# Mutations in an antibody Fv against a Tessaracoccus glutaredoxin family protein

The target is a glutaredoxin family protein from Tessaracoccus: MAPAARVRLLTRSGCHLCEDAERIVQRTCQARGATYALVDVDSDEALKAEFSDHVPVLIIDDVVRSYWFVDEAALANWL

The starting Fv, numbered sequentially along its heavy (HC) and light (LC) chains, is: VH: DVKLVESGGGLVKPGGSLKLSCAASGFTFSKAVMSWVRQTPEKRLEWVAIIFHDGNVKYYSDSVKGRFTISRDNAKNTLYLQMSSLKSEDTAMYYCTRVIVTDDYNLVFDYWGQGTSVTVSS VL: DIQMTQSPASLSASVGETVTITCRASGNIYKFLAWYQQKQGKSPQLLVYNADTLADGVPSRFSGSGSGTQYSLKINSLQPEDFGSYYCQHGYGLPFTFGGGTKLEIK

A model of the two together, with the target as the first chain:
Amino acid sequence: MAPAARVRLLTRSGCHLCEDAERIVQRTCQARGATYALVDVDSDEALKAEFSDHVPVLIIDDVVRSYWFVDEAALANWL
Amino acid sequence: DVKLVESGGGLVKPGGSLKLSCAASGFTFSKAVMSWVRQTPEKRLEWVAIIFHDGNVKYYSDSVKGRFTISRDNAKNTLYLQMSSLKSEDTAMYYCTRVIVTDDYNLVFDYWGQGTSVTVSS
Amino acid sequence: DIQMTQSPASLSASVGETVTITCRASGNIYKFLAWYQQKQGKSPQLLVYNADTLADGVPSRFSGSGSGTQYSLKINSLQPEDFGSYYCQHGYGLPFTFGGGTKLEIK
Repeated sequence: MAPAARVRLLTRSGCHLCEDAERIVQRTCQARGATYALVDVDSDEALKAEFSDHVPVLIIDDVVRSYWFVDEAALANWL
Repeated sequence: DVKLVESGGGLVKPGGSLKLSCAASGFTFSKAVMSWVRQTPEKRLEWVAIIFHDGNVKYYSDSVKGRFTISRDNAKNTLYLQMSSLKSEDTAMYYCTRVIVTDDYNLVFDYWGQGTSVTVSS
Repeated sequence: DIQMTQSPASLSASVGETVTITCRASGNIYKFLAWYQQKQGKSPQLLVYNADTLADGVPSRFSGSGSGTQYSLKINSLQPEDFGSYYCQHGYGLPFTFGGGTKLEIK
């Protein structure tokens, strides 16, 4: 329904690392004209089972690029 | 019981190289996030590097970036640290550690090995 | 980078006394603070996480507290096995940094 975003950030409510990662993703995607989606890791049992201990997870073009931390320069280069 | 045993330390001249190893047992190594932390002769603790469970995501402190490579062999339950271009400032006890995320997303080093000593001296 | 300033650097106390060690972060770390105990000749061991939660097996005479940039470790009724060095560490983000340590010695 909504277009698939090239950048996906798997997050969880109450996760301070996720809040920091989102700020970087939002800022960088805006600067590069890219879209991103937030995905609640707890909304899907398969995602929860695989990623629960590693959120936030940065996925670009269906490839996991980082866990816990997002490097702004690296993200910019992947876009 | 969790057990982490480091090896490979020694005396090396500035500019030299060493490879440290850490044998792990007592937990599912292939699912664990692992790290190296060092303790200087002045007893300061410094984080060195972290590697995620799959070996594909790694982070380094600025002081070692470009000179050290963290790696792992999940089939052998072994963590490695390849050190190159060693400096006197790298002299320290090197600890293998496991990193966990707590339920409030605090990142802590919950298990530490006994350490292996690296001395960089002319 | 967040820097951790720990005080005092050393402390002498007698068995049975109560001591407090403090740790200050250069920015808000949101209780993402751990304490480690290092006995002479041994590696550090996790003592407290989330600022105030005791790791498994840690006696209740230890307590952690704090928020924002200021944190404390309190040891009530010191026992002989409590002497050694103590380090705080923030786990908020990279790089992980440690306080400079507090050496707790028997008086």

All structures and binding outcomes below are computed predictions rather than measurements.

## 1. LC leucine 94 to phenylalanine

Mutating LC leucine 94 to phenylalanine is predicted to weaken binding. Both side chains rest against target Phe69, but the mutant loses packing elsewhere: HC Phe52 with target His54, HC Tyr59 with target Phe69, and HC Leu107 with target Leu17. The larger ring in CDR-L3 may shift how the target sits. The starting Fv remains the working design.

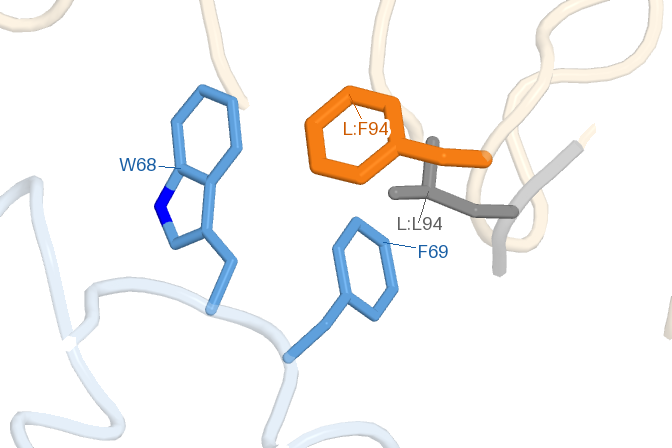
LC leucine 94 to phenylalanine, with the old side chain gray, the new one orange, and target Trp68 and Phe69 blue. These views use one predicted model apiece and draw its polar contacts as dashes; the text follows the consensus of the predictions, so the two can differ.

## 2. HC positions 101 and 105, LC positions 32 and 94

The binder bearing HC valine 101 to glycine, HC tyrosine 105 to tryptophan, LC phenylalanine 32 to tyrosine and LC leucine 94 to glycine is predicted to underperform the working design. HC Val101 lies against target Asp53 and Trp68, and LC Leu94 against target Phe69, whereas the glycines only graze Trp68 and Phe69. HC Trp105 loses the tyrosine's hydrogen bond to target Arg12 and most of its contact with Cys15, and LC Tyr32 keeps little of the packing with target His16. Contact thins at every mutated site, so no single mutation can be blamed. None is kept.

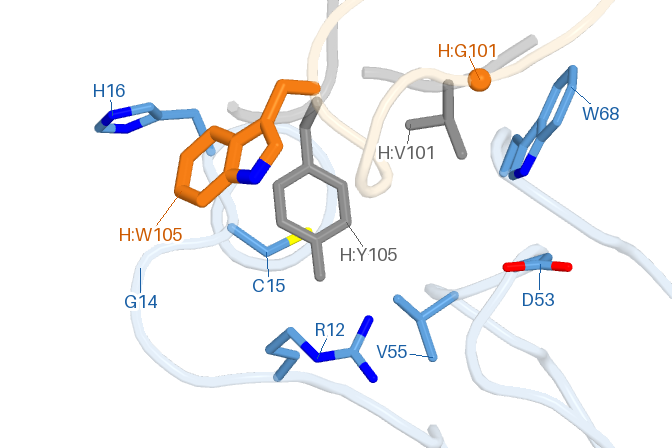
HC tyrosine 105 to tryptophan and valine 101 to glycine, with target residues including Arg12, Cys15, Asp53 and Trp68.

## 3. HC asparagine 106 to isoleucine

In models of the complex, the HC asparagine 106 to isoleucine mutant binds about as favorably as the working design. Neither side chain at this CDR-H3 position engages the target steadily, which may explain the tolerance, although neighboring HC Leu107 loses contact with target Leu17. Asparagine stays.

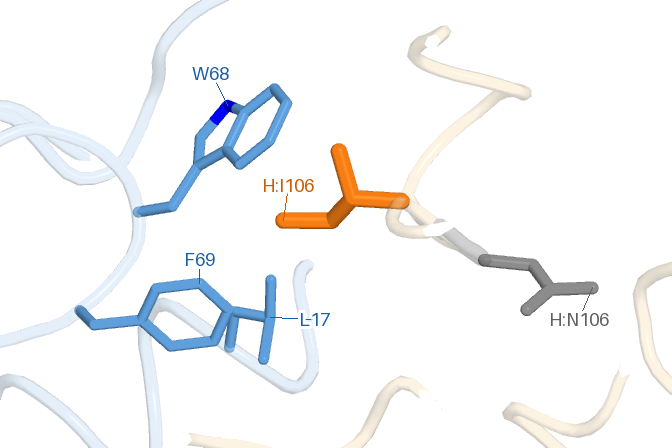
HC asparagine 106 to isoleucine, with target Leu17, Trp68 and Phe69.

## 4. HC lysine 31 to phenylalanine

With HC lysine 31 mutated to phenylalanine, the predicted grip on the target is looser than before. Either residue in this part of CDR-H1 only brushes target His54, so the contacts do not explain the loss. Lysine is retained.

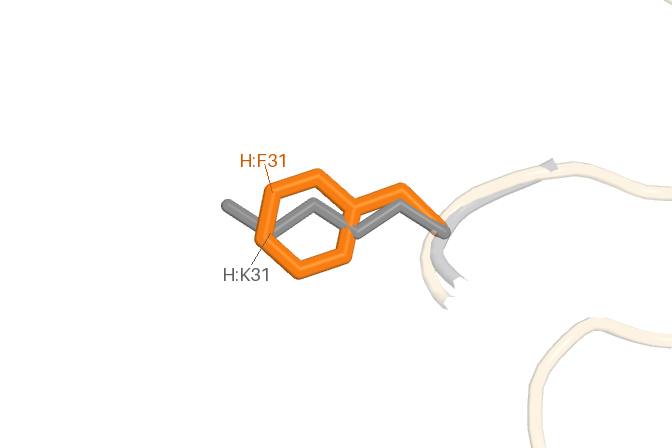
HC lysine 31 to phenylalanine, with no target residue close enough to be drawn.

## 5. HC positions 33, 57, 99 and 107

For the HC mutant combining valine 33 to threonine, valine 57 to isoleucine, valine 99 to isoleucine and leucine 107 to proline, the computed result is a gain in binding over the working design. In CDR-H2, HC Ile57 keeps the valine's contacts with Ser66 and Tyr67 on a target strand and extends to Arg65. HC Thr33, Ile99 and Pro107 all meet target Trp68, as their predecessors do. The proline gives up target Leu17 and Phe69, and HC Asp54 loses its hydrogen bond to target Tyr67.

Wider coverage of the strand or a stiffer CDR-H3 could outweigh these losses, but this mutant does not separate the contributions. All four mutations enter the working design.

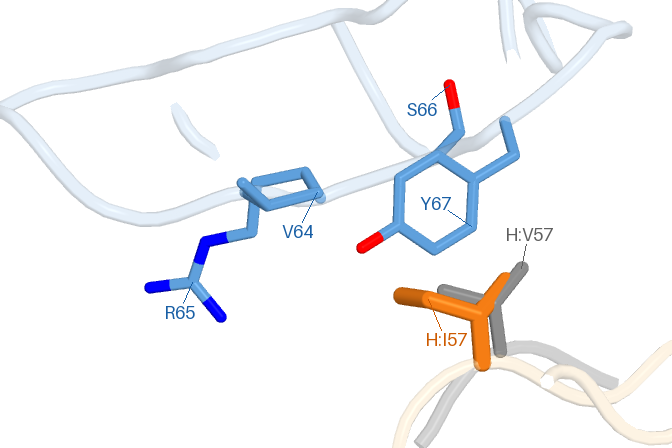
HC valine 57 to isoleucine, with target Val64, Arg65, Ser66 and Tyr67.

## 6. HC isoleucine 57 to alanine

HC isoleucine 57 to alanine is expected to make binding far worse. Alanine still meets target Tyr67 but falls short of Arg65 and Ser66. HC Asp54 regains its hydrogen bond and packing with target Tyr67, and HC Ile50 picks up target Trp68, without making up the difference. A methyl group appears too small to cover the strand, and isoleucine stays.

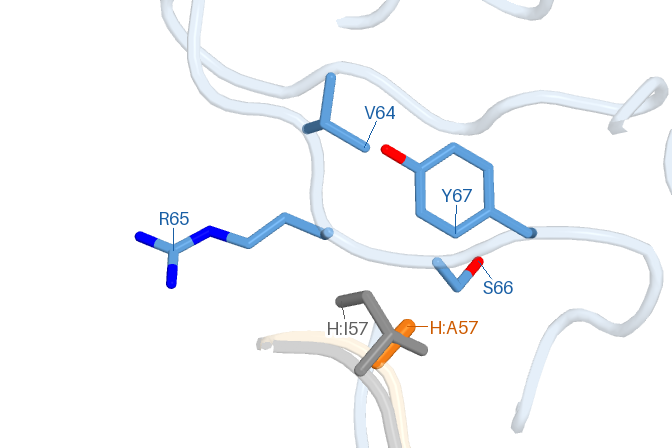
HC isoleucine 57 to alanine, with target Val64, Arg65, Ser66 and Tyr67.

## 7. HC positions 52 and 57, LC positions 92 and 93

The binder bearing HC phenylalanine 52 to alanine, HC isoleucine 57 to phenylalanine, LC tyrosine 92 to serine and LC glycine 93 to aspartate is predicted to fall far below the working design. It cannot be placed reliably on the target, so its contacts are unknown.

In the working design, HC Phe52 sits against target His54, Tyr67 and Trp68, and HC Ile57 covers the strand. LC Tyr92 lies on the target helix at His16, Leu17 and Asp20, hydrogen bonding to the last, while LC Gly93 skims target Phe69. Removing two well-engaged rings is a plausible cause, though the other mutations may contribute. The set is discarded.

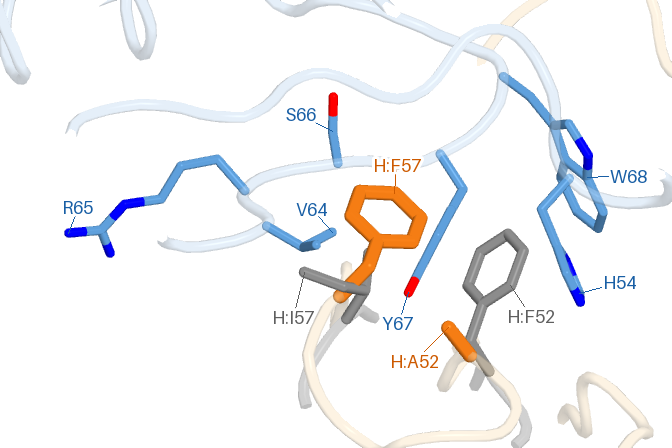
HC isoleucine 57 to phenylalanine and phenylalanine 52 to alanine, with target His54 and Val64 through Trp68.

## 8. HC proline 107 to aspartate

In the modelled complex, the HC proline 107 to aspartate mutant binds far less favorably than the working design. Proline sets a nonpolar ring against target Trp68, while the mutant has no dependable binding arrangement. Burying a carboxylate beside the indole is probably costly, and the loop may also lose a useful constraint. Proline is kept.

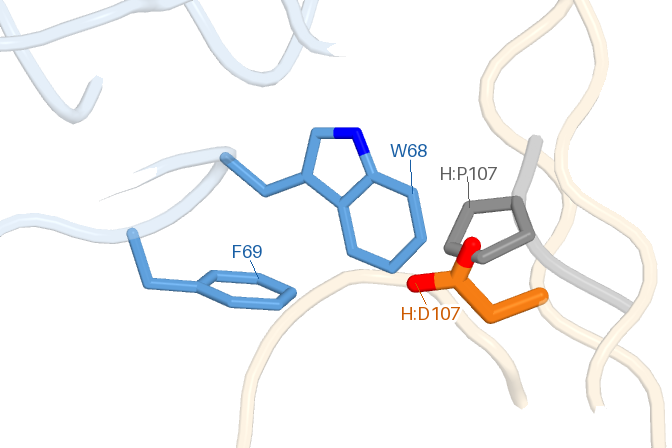
HC proline 107 to aspartate, with target Trp68 and Phe69.

## 9. HC isoleucine 57 to tyrosine

The HC isoleucine 57 to tyrosine mutant's expected grip is far looser than before. Isoleucine fits along target Arg65, Ser66 and Tyr67, but with tyrosine the model is too uncertain to assign contacts. A long, rigid ring may not suit the space beside the strand. The working design is unchanged.

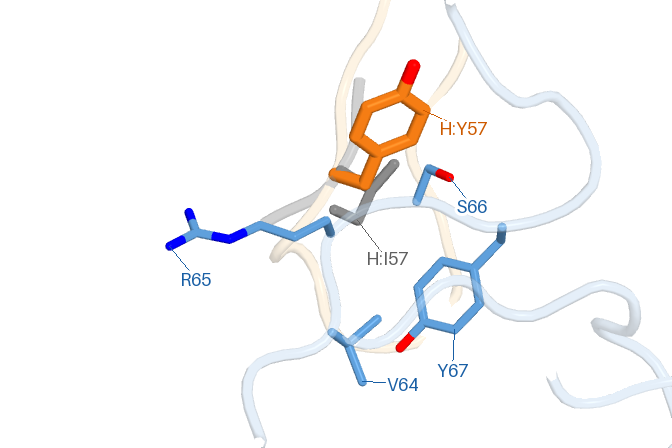
HC isoleucine 57 to tyrosine, with target Val64, Arg65, Ser66 and Tyr67.

## 10. HC threonine 33 to histidine

For HC threonine 33 to histidine, the predicted result is a loss of binding relative to the working design. Histidine keeps the threonine's contact with target Trp68 and adds target His54. Around Trp68, HC Ile50 gains contact while HC Ile99 loses it. The imidazole may crowd this site despite touching more of the target, and it is not adopted.

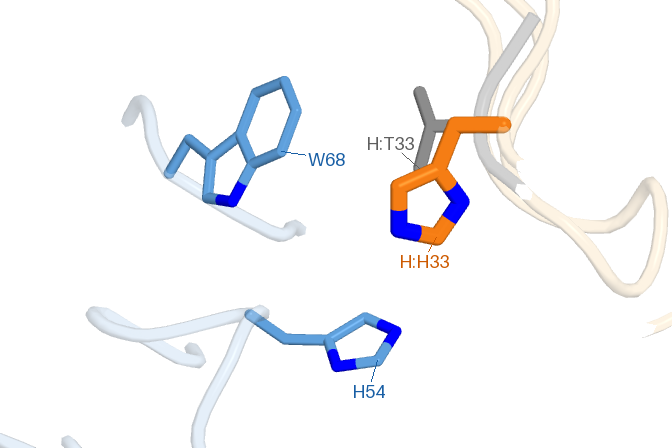
HC threonine 33 to histidine, with target His54 and Trp68.

## 11. HC threonine 33 to asparagine

HC threonine 33 to asparagine is predicted to improve binding. This CDR-H1 residue trades packing against target Trp68 for a hydrogen bond to target His54. HC Ile50 now meets Trp68, and HC Asp54 recovers its hydrogen bond to target Tyr67. The compact amide seems to give the target's imidazole a polar partner without the bulk of histidine. HC Asn33 joins the working design.

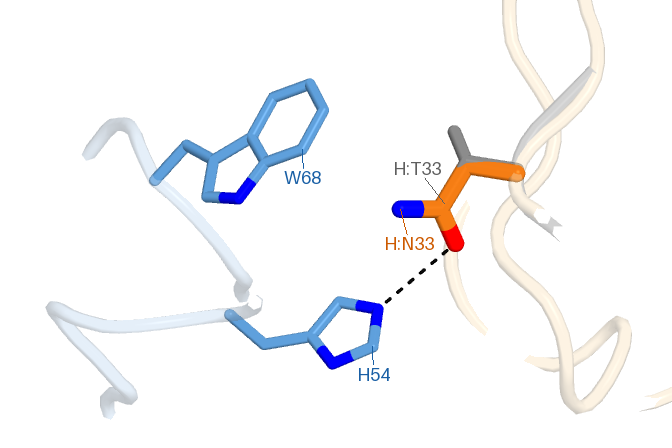
HC threonine 33 to asparagine, with target His54 and Trp68.

## 12. LC glycine 93 to serine

The binder bearing LC glycine 93 to serine is predicted to perform much like the working design. Both residues make only glancing contact with target Phe69, suggesting that a small side chain fits but adds little. Glycine stays.

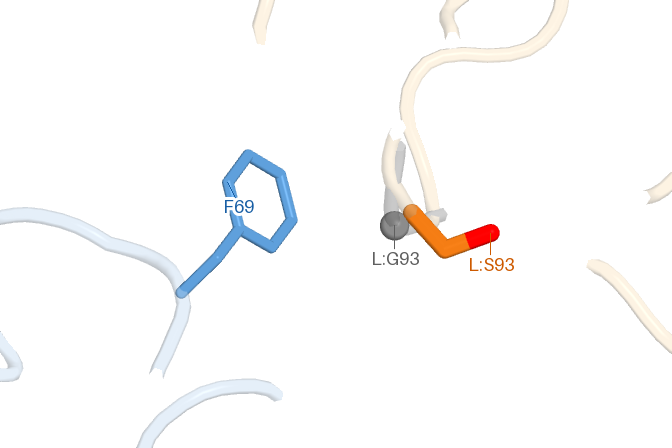
LC glycine 93 to serine, with target Phe69.

## 13. HC phenylalanine 52 to leucine

As modelled, the HC phenylalanine 52 to leucine mutant binds far less favorably than the working design. Phenylalanine nestles among target His54, Tyr67 and Trp68, whereas the mutant's placement is unresolved. Since leucine is also hydrophobic, this cluster of target rings probably requires the size or flat face of an aromatic partner. Phenylalanine is retained.

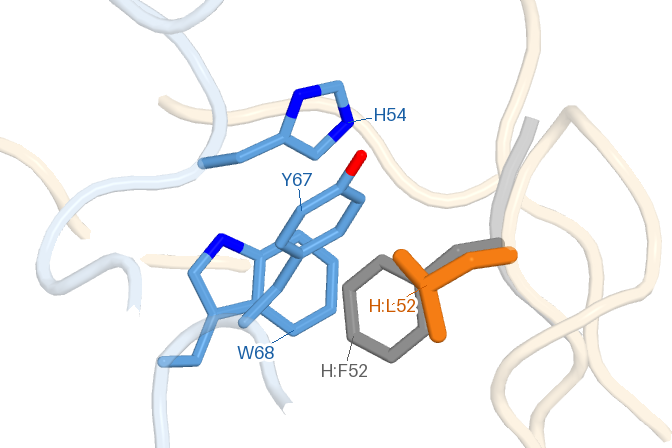
HC phenylalanine 52 to leucine, with target His54, Tyr67 and Trp68.

## 14. HC positions 33 and 57, LC positions 30 and 93

With HC asparagine 33 to threonine, HC isoleucine 57 to valine, LC tyrosine 30 to histidine and LC glycine 93 to serine, the predicted grip is looser than before. HC Thr33 returns to target Trp68 and forfeits the hydrogen bond to target His54, which also loses contact with HC Phe52. HC Val57 does not reach target Arg65, LC His30 lacks the tyrosine's steady contact with target His16, and LC Ser93, like glycine, only grazes target Phe69.

Mutant 11 suggests that the return to threonine contributes to the loss, and mutant 12 that the serine matters little. The other two mutations are not isolated, and none of the four is kept.

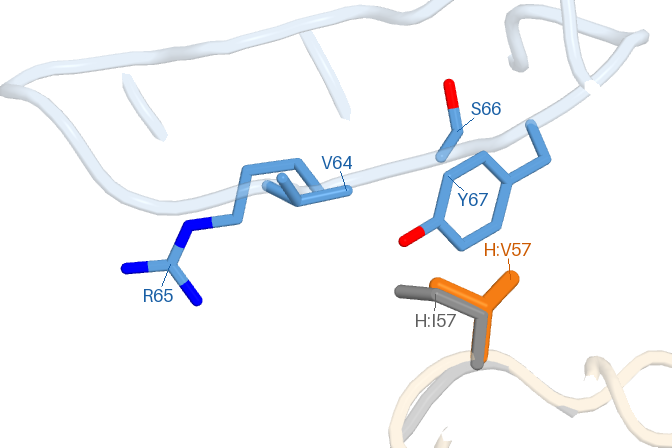
HC isoleucine 57 to valine, with target Val64, Arg65, Ser66 and Tyr67.

## 15. LC phenylalanine 96 to tryptophan

For LC phenylalanine 96 to tryptophan, the computed result is a gain in binding over the working design. The larger ring keeps the contact with target Phe69 and also reaches Trp68. HC Tyr59 gains packing with target Phe69, and LC Tyr92 adds a hydrogen bond to the backbone of target His16. Meanwhile, HC Ile99 releases target Trp68 and LC Phe32 releases target His16. The indole plausibly fills the space beside the target's aromatic loop more fully, and LC Trp96 is carried forward.

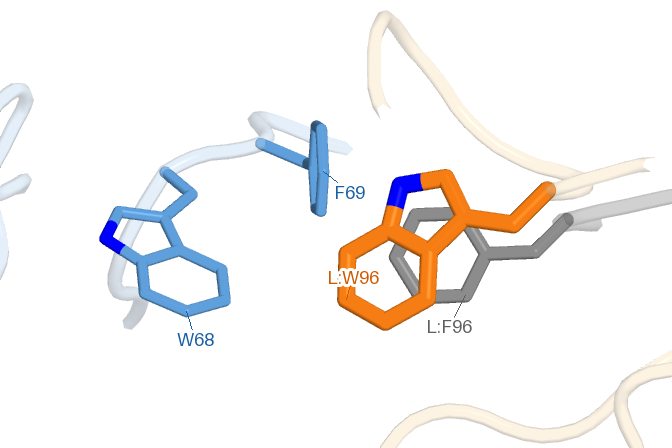
LC phenylalanine 96 to tryptophan, with target Trp68 and Phe69.

## 16. HC isoleucine 57 to phenylalanine

HC isoleucine 57 to phenylalanine makes predicted binding far worse. The ring keeps the contacts with target Arg65, Ser66 and Tyr67 and adds Val64, so the contacts alone do not account for the result. Together with the alanine and tyrosine mutants, it suggests that this site needs a medium-sized aliphatic side chain. Isoleucine stays.

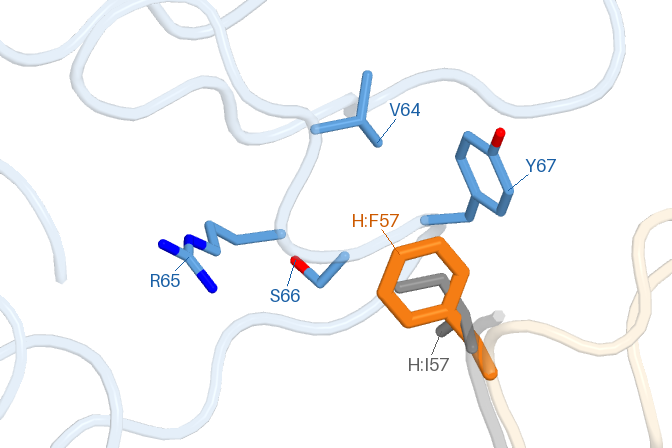
HC isoleucine 57 to phenylalanine, with target Val64, Arg65, Ser66 and Tyr67.

## Final design and target preferences

The best design is mutant 15, predicted to bind far better than the starting Fv. It differs from the start by HC Asn33, Ile57, Ile99 and Pro107 and LC Trp96, and its interface is modelled with confidence.

Final sequence: VH: DVKLVESGGGLVKPGGSLKLSCAASGFTFSKANMSWVRQTPEKRLEWVAIIFHDGNIKYYSDSVKGRFTISRDNAKNTLYLQMSSLKSEDTAMYYCTRIIVTDDYNPVFDYWGQGTSVTVSS VL: DIQMTQSPASLSASVGETVTITCRASGNIYKFLAWYQQKQGKSPQLLVYNADTLADGVPSRFSGSGSGTQYSLKINSLQPEDFGSYYCQHGYGLPWTFGGGTKLEIK

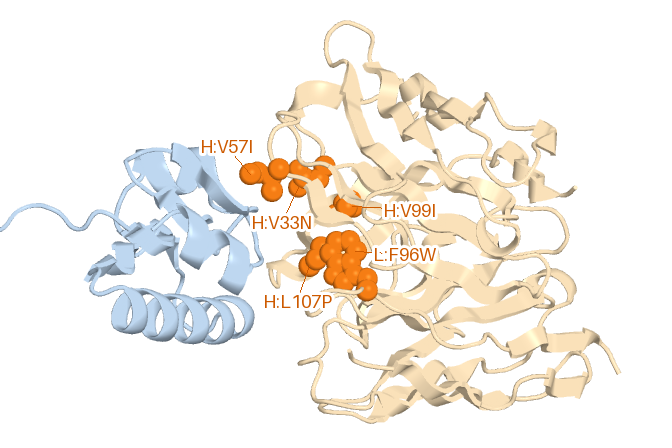
The whole final complex, with the target pale blue, the binder pale orange, and side chains that differ from the start as orange spheres.

The predictions favor a binder that surrounds target Tyr67, Trp68 and Phe69 with closely fitting nonpolar and aromatic side chains. Single mutants support phenylalanine at HC 52, tryptophan at LC 96 and, along the target strand, isoleucine at HC 57. HC Ile50 and Pro107 add packing around target Trp68, and LC Leu94 against target Phe69.

Around this core, the favored design supplies hydrogen bonds. The small amide of HC Asn33 pairs with target His54, HC Asp54 with target Tyr67, and HC Tyr59 with the backbone of target Tyr67 and Phe69. On the target helix, LC Tyr92 bonds to Asp20 and the His16 backbone, while LC Tyr30 rests against His16.

The predictions most strongly disfavor alanine or an aromatic ring at HC 57, leucine at HC 52 and aspartate at HC 107. They also disfavor histidine at HC 33 and phenylalanine at HC 31 or LC 94. Added bulk is expected to help only where its shape fits, as it appears to at LC 96, and touching more of the target does not by itself improve predicted binding.